Nanobody replacements against an acylphosphatase-like domain

A tryptophan on a helix, one turn from a lysine, was the most distinctive residue of this site, which also took in a neighbouring β-strand. The target was an acylphosphatase-like domain-containing protein from a marine metagenome, and the binder was a 125-residue nanobody. All structures and binding changes here were computed, and none was measured.

Target sequence: MSKITRFVVKGHVQGVGFRWATREQALQRGLCGWVQNCSDGSVEVLAKGAENTLSSFKTWLWQGPSGSRVSEIHVTLKEEESVADTFYIR

Starting nanobody: QVQLVESGGGLVQTGGSLRLSCAASGRTSLIYSMGWFRQAPGKEREFVSSIYSSNGRTFYANSVKGRFTISRDNAKNTVYLQMNSLKAEDTAVYYCAATTEVIITREGITSFQYWGQGTQVTVSS

Co-folded model of the target and the binder:
Amino acid sequence: MSKITRFVVKGHVQGVGFRWATREQALQRGLCGWVQNCSDGSVEVLAKGAENTLSSFKTWLWQGPSGSRVSEIHVTLKEEESVADTFYIR
Amino acid sequence: QVQLVESGGGLVQTGGSLRLSCAASGRTSLIYSMGWFRQAPGKEREFVSSIYSSNGRTFYANSVKGRFTISRDNAKNTVYLQMNSLKAEDTAVYYCAATTEVIITREGITSFQYWGQGTQVTVSS
Repeated sequence: MSKITRFVVKGHVQGVGFRWATREQALQRGLCGWVQNCSDGSVEVLAKGAENTLSSFKTWLWQGPSGSRVSEIHVTLKEEESVADTFYIR
Repeated sequence: QVQLVESGGGLVQTGGSLRLSCAASGRTSLIYSMGWFRQAPGKEREFVSSIYSSNGRTFYANSVKGRFTISRDNAKNTVYLQMNSLKAEDTAVYYCAATTEVIITREGITSFQYWGQGTQVTVSS
């Protein structure tokens, strides 16, 4: 069953390739959605997919790419909405 | 918003059992986790148990593992805490809690947003 989940990743997460790595990890898992940098220094991710896939994706987000340091992840469930057929950086 | 109503508290002898219930109402489709906390007189509120609404994964404080079981009835938006082998140290007000947003840190999940009014559990010898 597909779910839509919003992740806000806090820490030293911008300028370290986080968005590019997130897109690669999401595509490998067949997730749809997007990732973006926020003005407060966080990285925001919206991901749609199976619950078990989103769980493994969350575990990866916690680690991030080399050079990042994740301090917090804020997770919110989202009600059904339209999401592109791919995963992109915006 | 989410409202929580606890029931099932009471007086029980050491070694006995009680089952607590917590019914959730309101925007329950967005609940990420529900759980139980307790507060004994003069002490800080402490975590007892929680359950994810999505996959049913459960968590327990070390002090209650093996004696307490959390479960959920998805159709009724209700969680239960089965408390067996009760001890005097389990005496406390038990609070149901729920959250629609989870903040994960290196030390785990840190907060719940919604709270019930509490139900008293008293264990006498």

Numbering ran sequentially along each chain, without an antibody scheme. In the starting model, the binder's CDR3 paired backbone to backbone with the target's strand, V102 with V75 and I104 with I73, while its I104 and R106 rested on the target's tryptophan, W62. CDR1 lay near the end of that strand and CDR2 near the start of the helix. Each variant was built on and compared with the best design so far, the reference.

1. Y to V at position 32 (CDR1) with T to L at position 100 (CDR3) was predicted to favor binding. The tyrosine had hydrogen-bonded to the target's K58 and lain against V75 and L77; the compact valine settled against T76 and L77, plausibly suiting this largely nonpolar stretch. Position 100 only grazed the strand either way. The binder's S29 gained hydrogen bonds to the target's K3 and E79, while its R27 lost a salt bridge to E79. Both replacements were carried forward, their contributions unseparated.

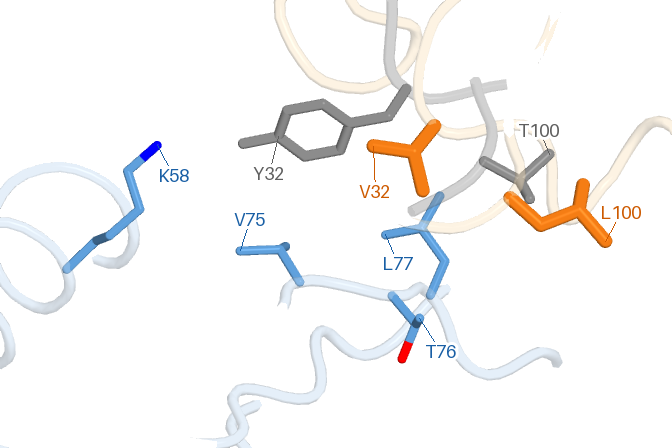
Y32V and T100L beside the target's K58, V75, T76 and L77, with old side chains gray, new ones orange and target residues blue. These views use one predicted model apiece and draw its polar contacts as dashes; some don't hold up in repeat predictions, and the text doesn't count them.

2. Predicted affinity after S to K at position 54 and N to G at position 55, both in CDR2, was essentially unchanged. Both old residues had just brushed the target's E51. The lysine now lay against E51 and L77, and the glycine made a backbone hydrogen bond to E51. Perhaps offsetting this, the binder's S29 lost its bond to K3 and its V32 left L77. The reference stayed.

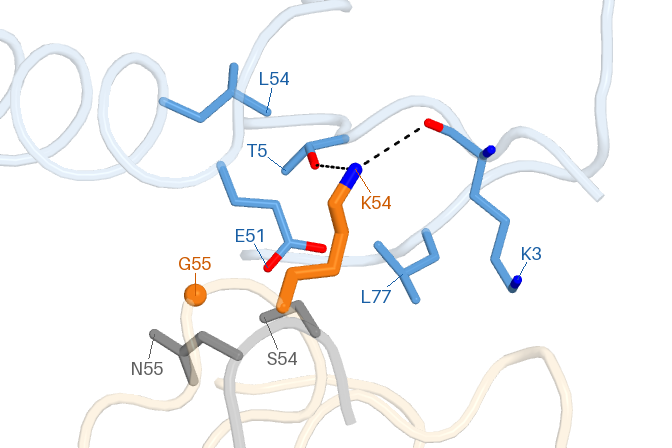
S54K and N55G near the target's E51, L54 and L77.

3. T to I at position 99 with E to R at position 107, both in CDR3, greatly weakened predicted binding. Neither original residue had touched the target consistently, and the variant could not be placed reliably, so contacts offered no explanation. An indirect effect on the loop's shape was possible.

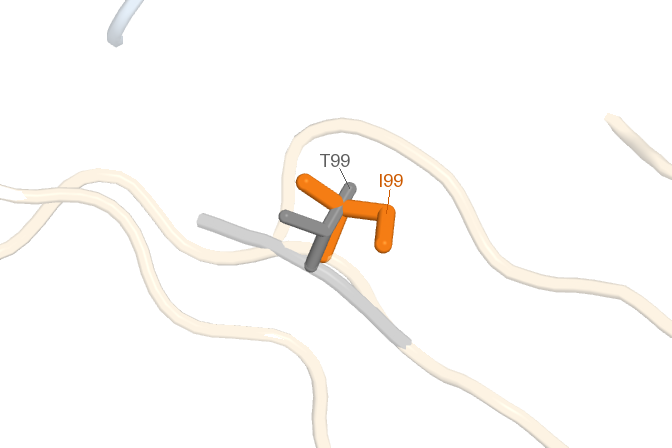
T99I, with the variant laid onto the earlier pose and no target residue close enough to draw.

4. The variant with Y to D at position 52 and N to G at position 55 (CDR2), plus E to R at position 107 (CDR3), was predicted to bind better than the reference. The tyrosine had made no lasting contact, whereas the aspartate formed a salt bridge with the target's K58. The glycine skimmed the helix and position 107 stayed clear. Charge pairing was the likeliest explanation, though it was not isolated. All three were kept, suggesting that R107 alone had not undone variant 3.

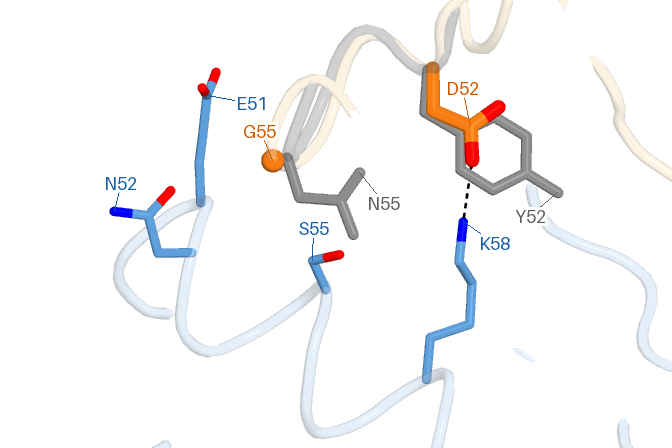
N55G and Y52D by the target's E51, N52, S55 and K58, with the old binder laid onto the new pose.

5. E to S at position 101 (CDR3) was a large probable impairment in the model. The glutamate had lain against the target's T76, and with serine no dependable pose emerged. As this was the only replacement, the position evidently mattered, perhaps because serine lacked the reach and charge to engage the strand.

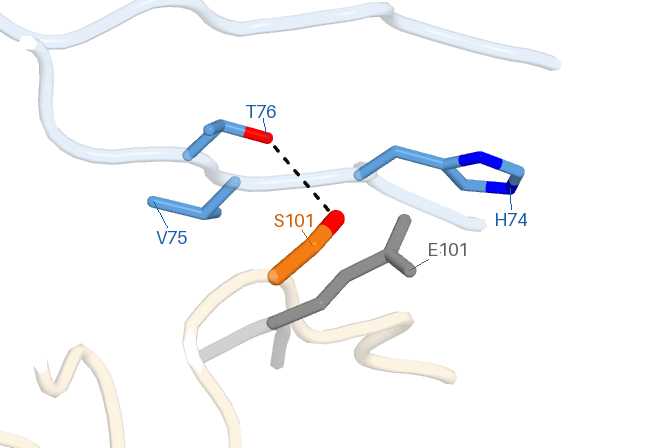
E101S beside the target's H74, V75 and T76.

6. S to N at position 54 and R to K at position 57 (CDR2), with I to Y at position 104 (CDR3), were computed to be neutral for binding. The tyrosine preserved isoleucine's backbone bond to the target's I73 and its packing on K58 and W62, traded packing on I73 for V75, and hydrogen-bonded to K58. The asparagine made only glancing contacts, and the lysine lost arginine's faint touch on T59. The binder's R27 regained its salt bridge to E79, but none of the replacements was kept.

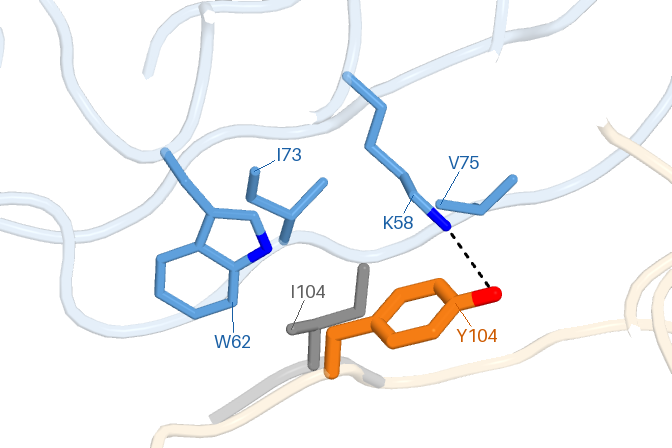
I104Y among the target's K58, W62, I73 and V75.

7. Expected affinity after L to F at position 30 (CDR1) and I to E at position 103 (CDR3) was sharply reduced. The leucine had rested on the target's L77 and the isoleucine on H74, and the variant found no convincing pose. Either a bulkier ring or a charge in place of nonpolar packing could have been responsible.

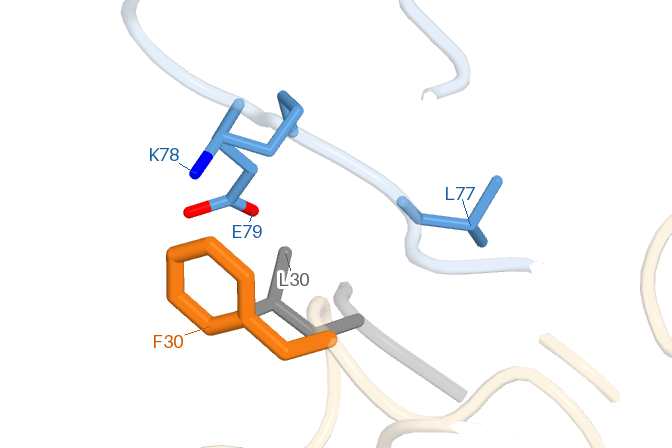
L30F near the target's L77, K78 and E79.

8. V to I at position 32 (CDR1), with I to R at position 104 and R to I at position 106 (CDR3), severely weakened modelled binding. The binder's V32 had covered the target's V75 to L77, and both CDR3 residues had leaned on W62. No reliable pose remained. Arginine at 104 would have brought a positive charge beside the target's K58, a plausible but untested cause.

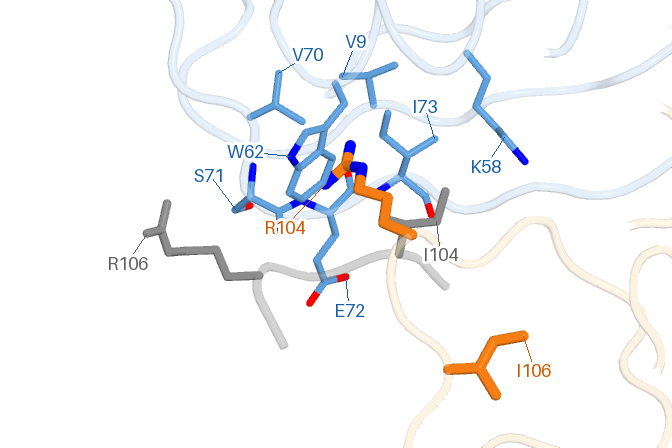
I104R and R106I near the target's K58, W62 and I73, with the variant laid onto the earlier pose.

9. Set against the reference, G to A at position 55 and R to F at position 57 (CDR2), with V to P at position 102 (CDR3), gave far inferior predicted binding. The model could not settle on a pose. The CDR2 residues had only grazed the helix, but the valine had paired with the backbone of the target's V75. Proline lacks an amide hydrogen and fits strand pairing poorly, making it the natural suspect.

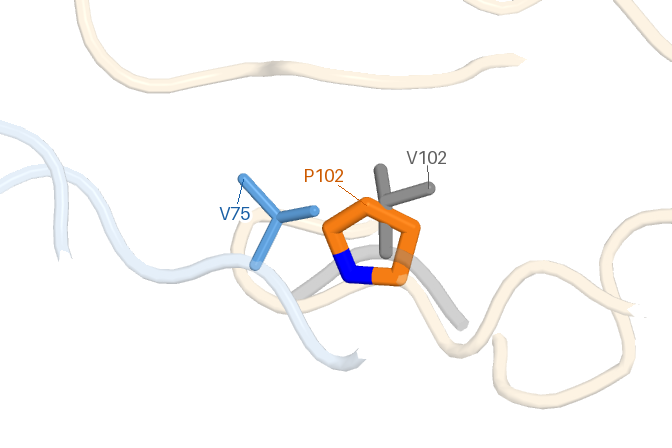
V102P beside the target's V75.

10. S to R at position 29 (CDR1), with E to N at position 101 and V to F at position 102 (CDR3), was probably a major impairment, by the computation. The serine had been marginal, but the other two had held the target's T76 and V75. Placement became uncertain, consistent with the loss of glutamate in variant 5, although the blame could not be assigned.

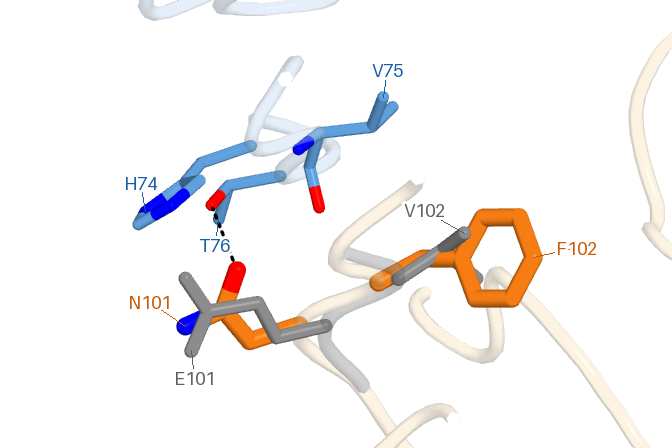
V102F and E101N along the target's H74, V75 and T76.

11. T to K at position 105 (CDR3) was predicted to be unfavorable for binding. Both residues lay against the target's E72, and the lysine formed no salt bridge despite the opposite charge. The contacts left the loss unexplained; perhaps β-branched threonine better supported an extended backbone.

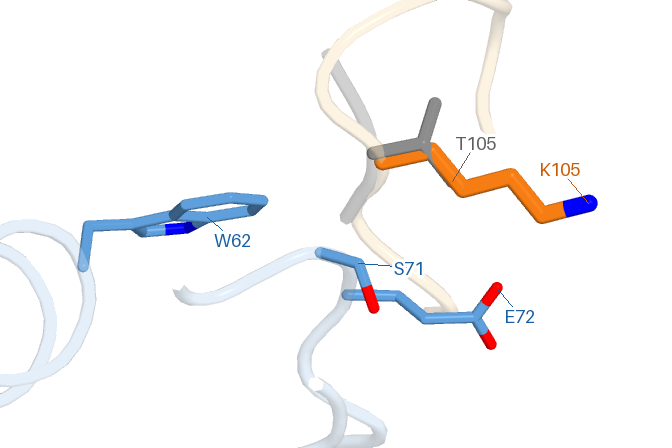
T105K near the target's W62, S71 and E72.

12. Computed affinity after E to Y at position 101 (CDR3) was reduced. The tyrosine kept the contact with the target's T76 and added packing and a hydrogen bond on H74, while the binder's I103 reached E72. These extra contacts did not help. Since serine had also fared poorly, glutamate's charge or flexible reach may have been what counted.

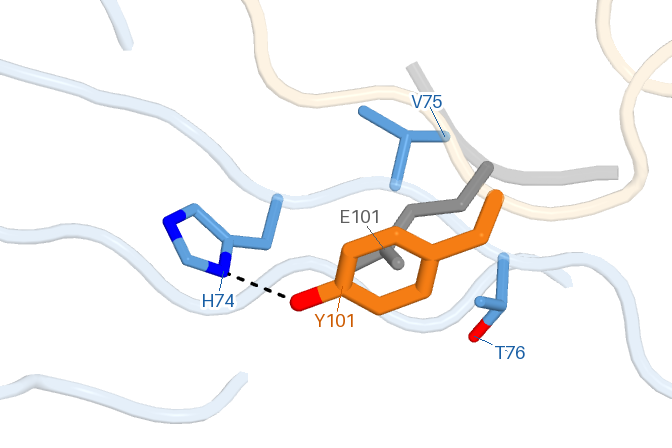
E101Y against the target's H74, V75 and T76.

13. V to I at position 102 (CDR3) left predicted binding about the same. Isoleucine, also β-branched, preserved the backbone bond to the target's V75. The binder's D52 lost its salt bridge to K58 without evident cost, a caution against leaning too heavily on that pair. Valine stayed in the reference.

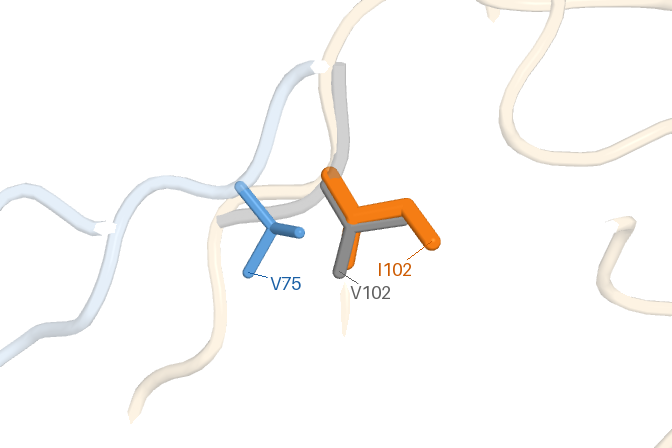
V102I next to the target's V75.

14. The variant with S to N at position 54 (CDR2) and T to S at position 110 (CDR3) was indistinguishable from the reference in modelled binding. The asparagine rested on the target's L54, which serine had only brushed, and position 110 remained out of contact. The binder's L30 gained the target's K78 as its V32 lost L77. Neither replacement was kept.

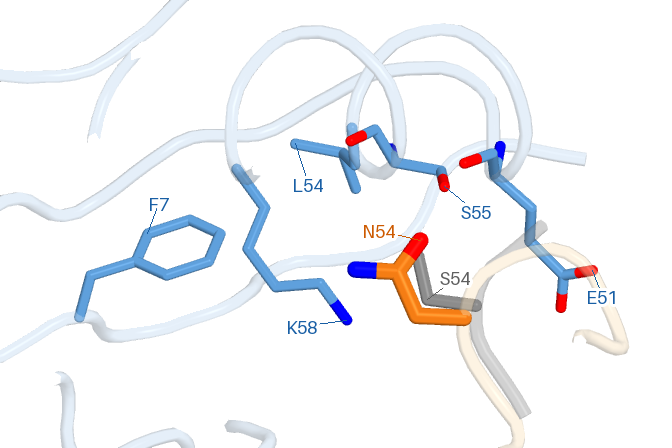
S54N near the target's E51, L54, S55 and K58.

15. I to Y at position 104 with S to G at position 111, both in CDR3, was a probable improvement in the model. The tyrosine again kept the backbone bond to the target's I73, lay against K58, W62 and V75, and added a hydrogen bond to K58. A ring with a polar tip seemed suited to this mixed surface. The binder's R57 also bonded to T59, and its V102 packed against V75. Position 111 touched nothing steadily, yet the tyrosine had brought no net gain in variant 6, so its companions probably mattered. Both replacements entered the reference.

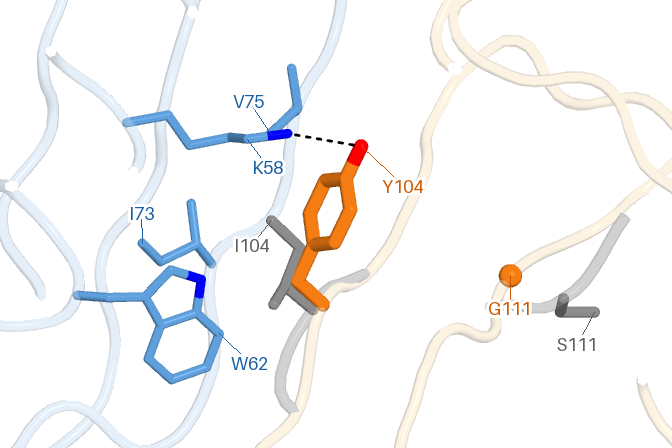
I104Y and S111G, with the target's K58, W62, I73 and V75.

16. S to G at position 29 (CDR1) was predicted to be neutral. The serine had skimmed the target's K3, L77 and E79, and the glycine skimmed only L77, suggesting a dispensable side chain. The binder's R57 lost its bond to T59, and the reference stood.

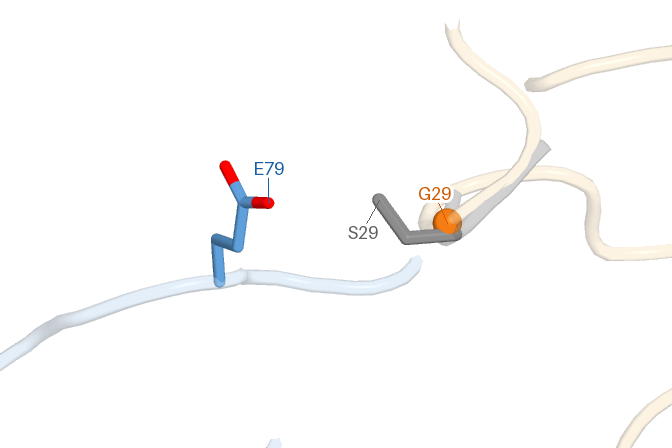
S29G near the target's E79.

17. Predicted affinity after V to Y at position 32 (CDR1), D to E at position 52 (CDR2) and L to I at position 100 (CDR3) was greatly reduced. The tyrosine retained the target's V75 and L77 but lost T76, the glutamate still paired with K58, and position 100 stayed peripheral. The binder's R57 lost its bond to T59, while R27 regained E79. These modest shifts hardly explained so large a drop, though it agreed with variant 1 in favoring V32 and L100 together.

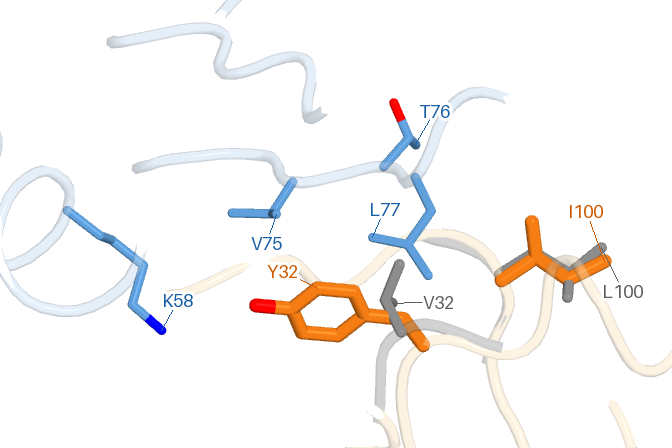
V32Y and L100I beside the target's K58, V75, T76 and L77.

18. S to N at position 54 (CDR2), on its own, strengthened predicted binding. The serine had barely reached the target's E51, whereas the longer amide hydrogen-bonded to the target's T5. That bond had been absent from the neutral variants 6 and 14, so the benefit probably depended on the surrounding residues. The replacement was kept.

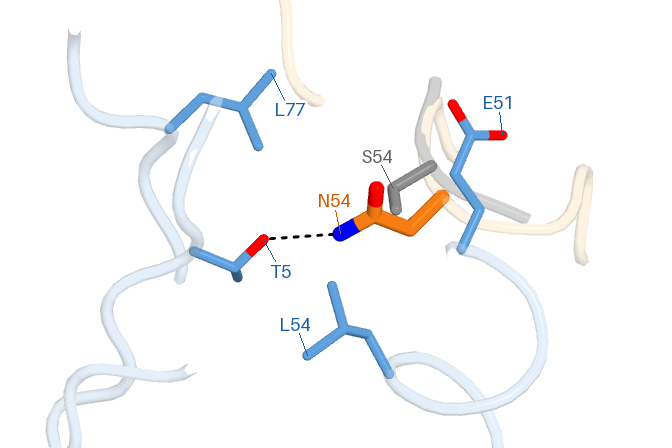
S54N with the target's T5, E51, L54 and L77.

Variant 18 was the best overall, with a confidently modelled interface and far better predicted binding than the start. It carried V32, D52, N54, G55, L100, Y104, R107 and G111.

Final nanobody: QVQLVESGGGLVQTGGSLRLSCAASGRTSLIVSMGWFRQAPGKEREFVSSIDSNGGRTFYANSVKGRFTISRDNAKNTVYLQMNSLKAEDTAVYYCAATLEVIYTRRGITGFQYWGQGTQVTVSS

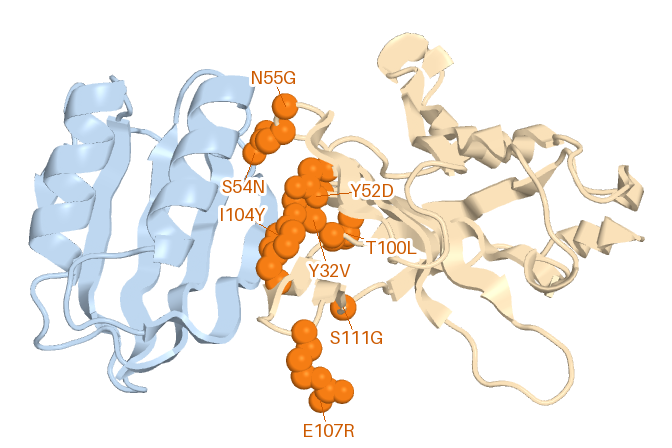
The final complex, with the target pale blue, the binder pale orange and side chains that differ from the start as orange spheres.

The predictions favored a binder whose CDR3 paired with the target's strand at I73 and V75. Along that segment they favored glutamate at binder position 101 against H74 and T76, a β-branched residue at 102, and threonine over lysine at 105; isoleucine at 103 remained on H74 in every reference. Tyrosine at 104, adopted together with glycine at 111, spanned the target's K58, W62 and V75, with the binder's R106 also on W62. Around this core, the favored design placed aliphatic residues at 30 and 32 against L77, aspartate at 52 opposite K58, and asparagine at 54 within reach of T5.

The predictions argued against serine or tyrosine at 101 and lysine at 105, each tested alone. Proline or phenylalanine at 102, glutamate at 103, arginine at 104 and a return to tyrosine at 32 were suspect only as parts of combinations. Added contacts and nearby opposite charges were not in themselves enough to raise predicted affinity.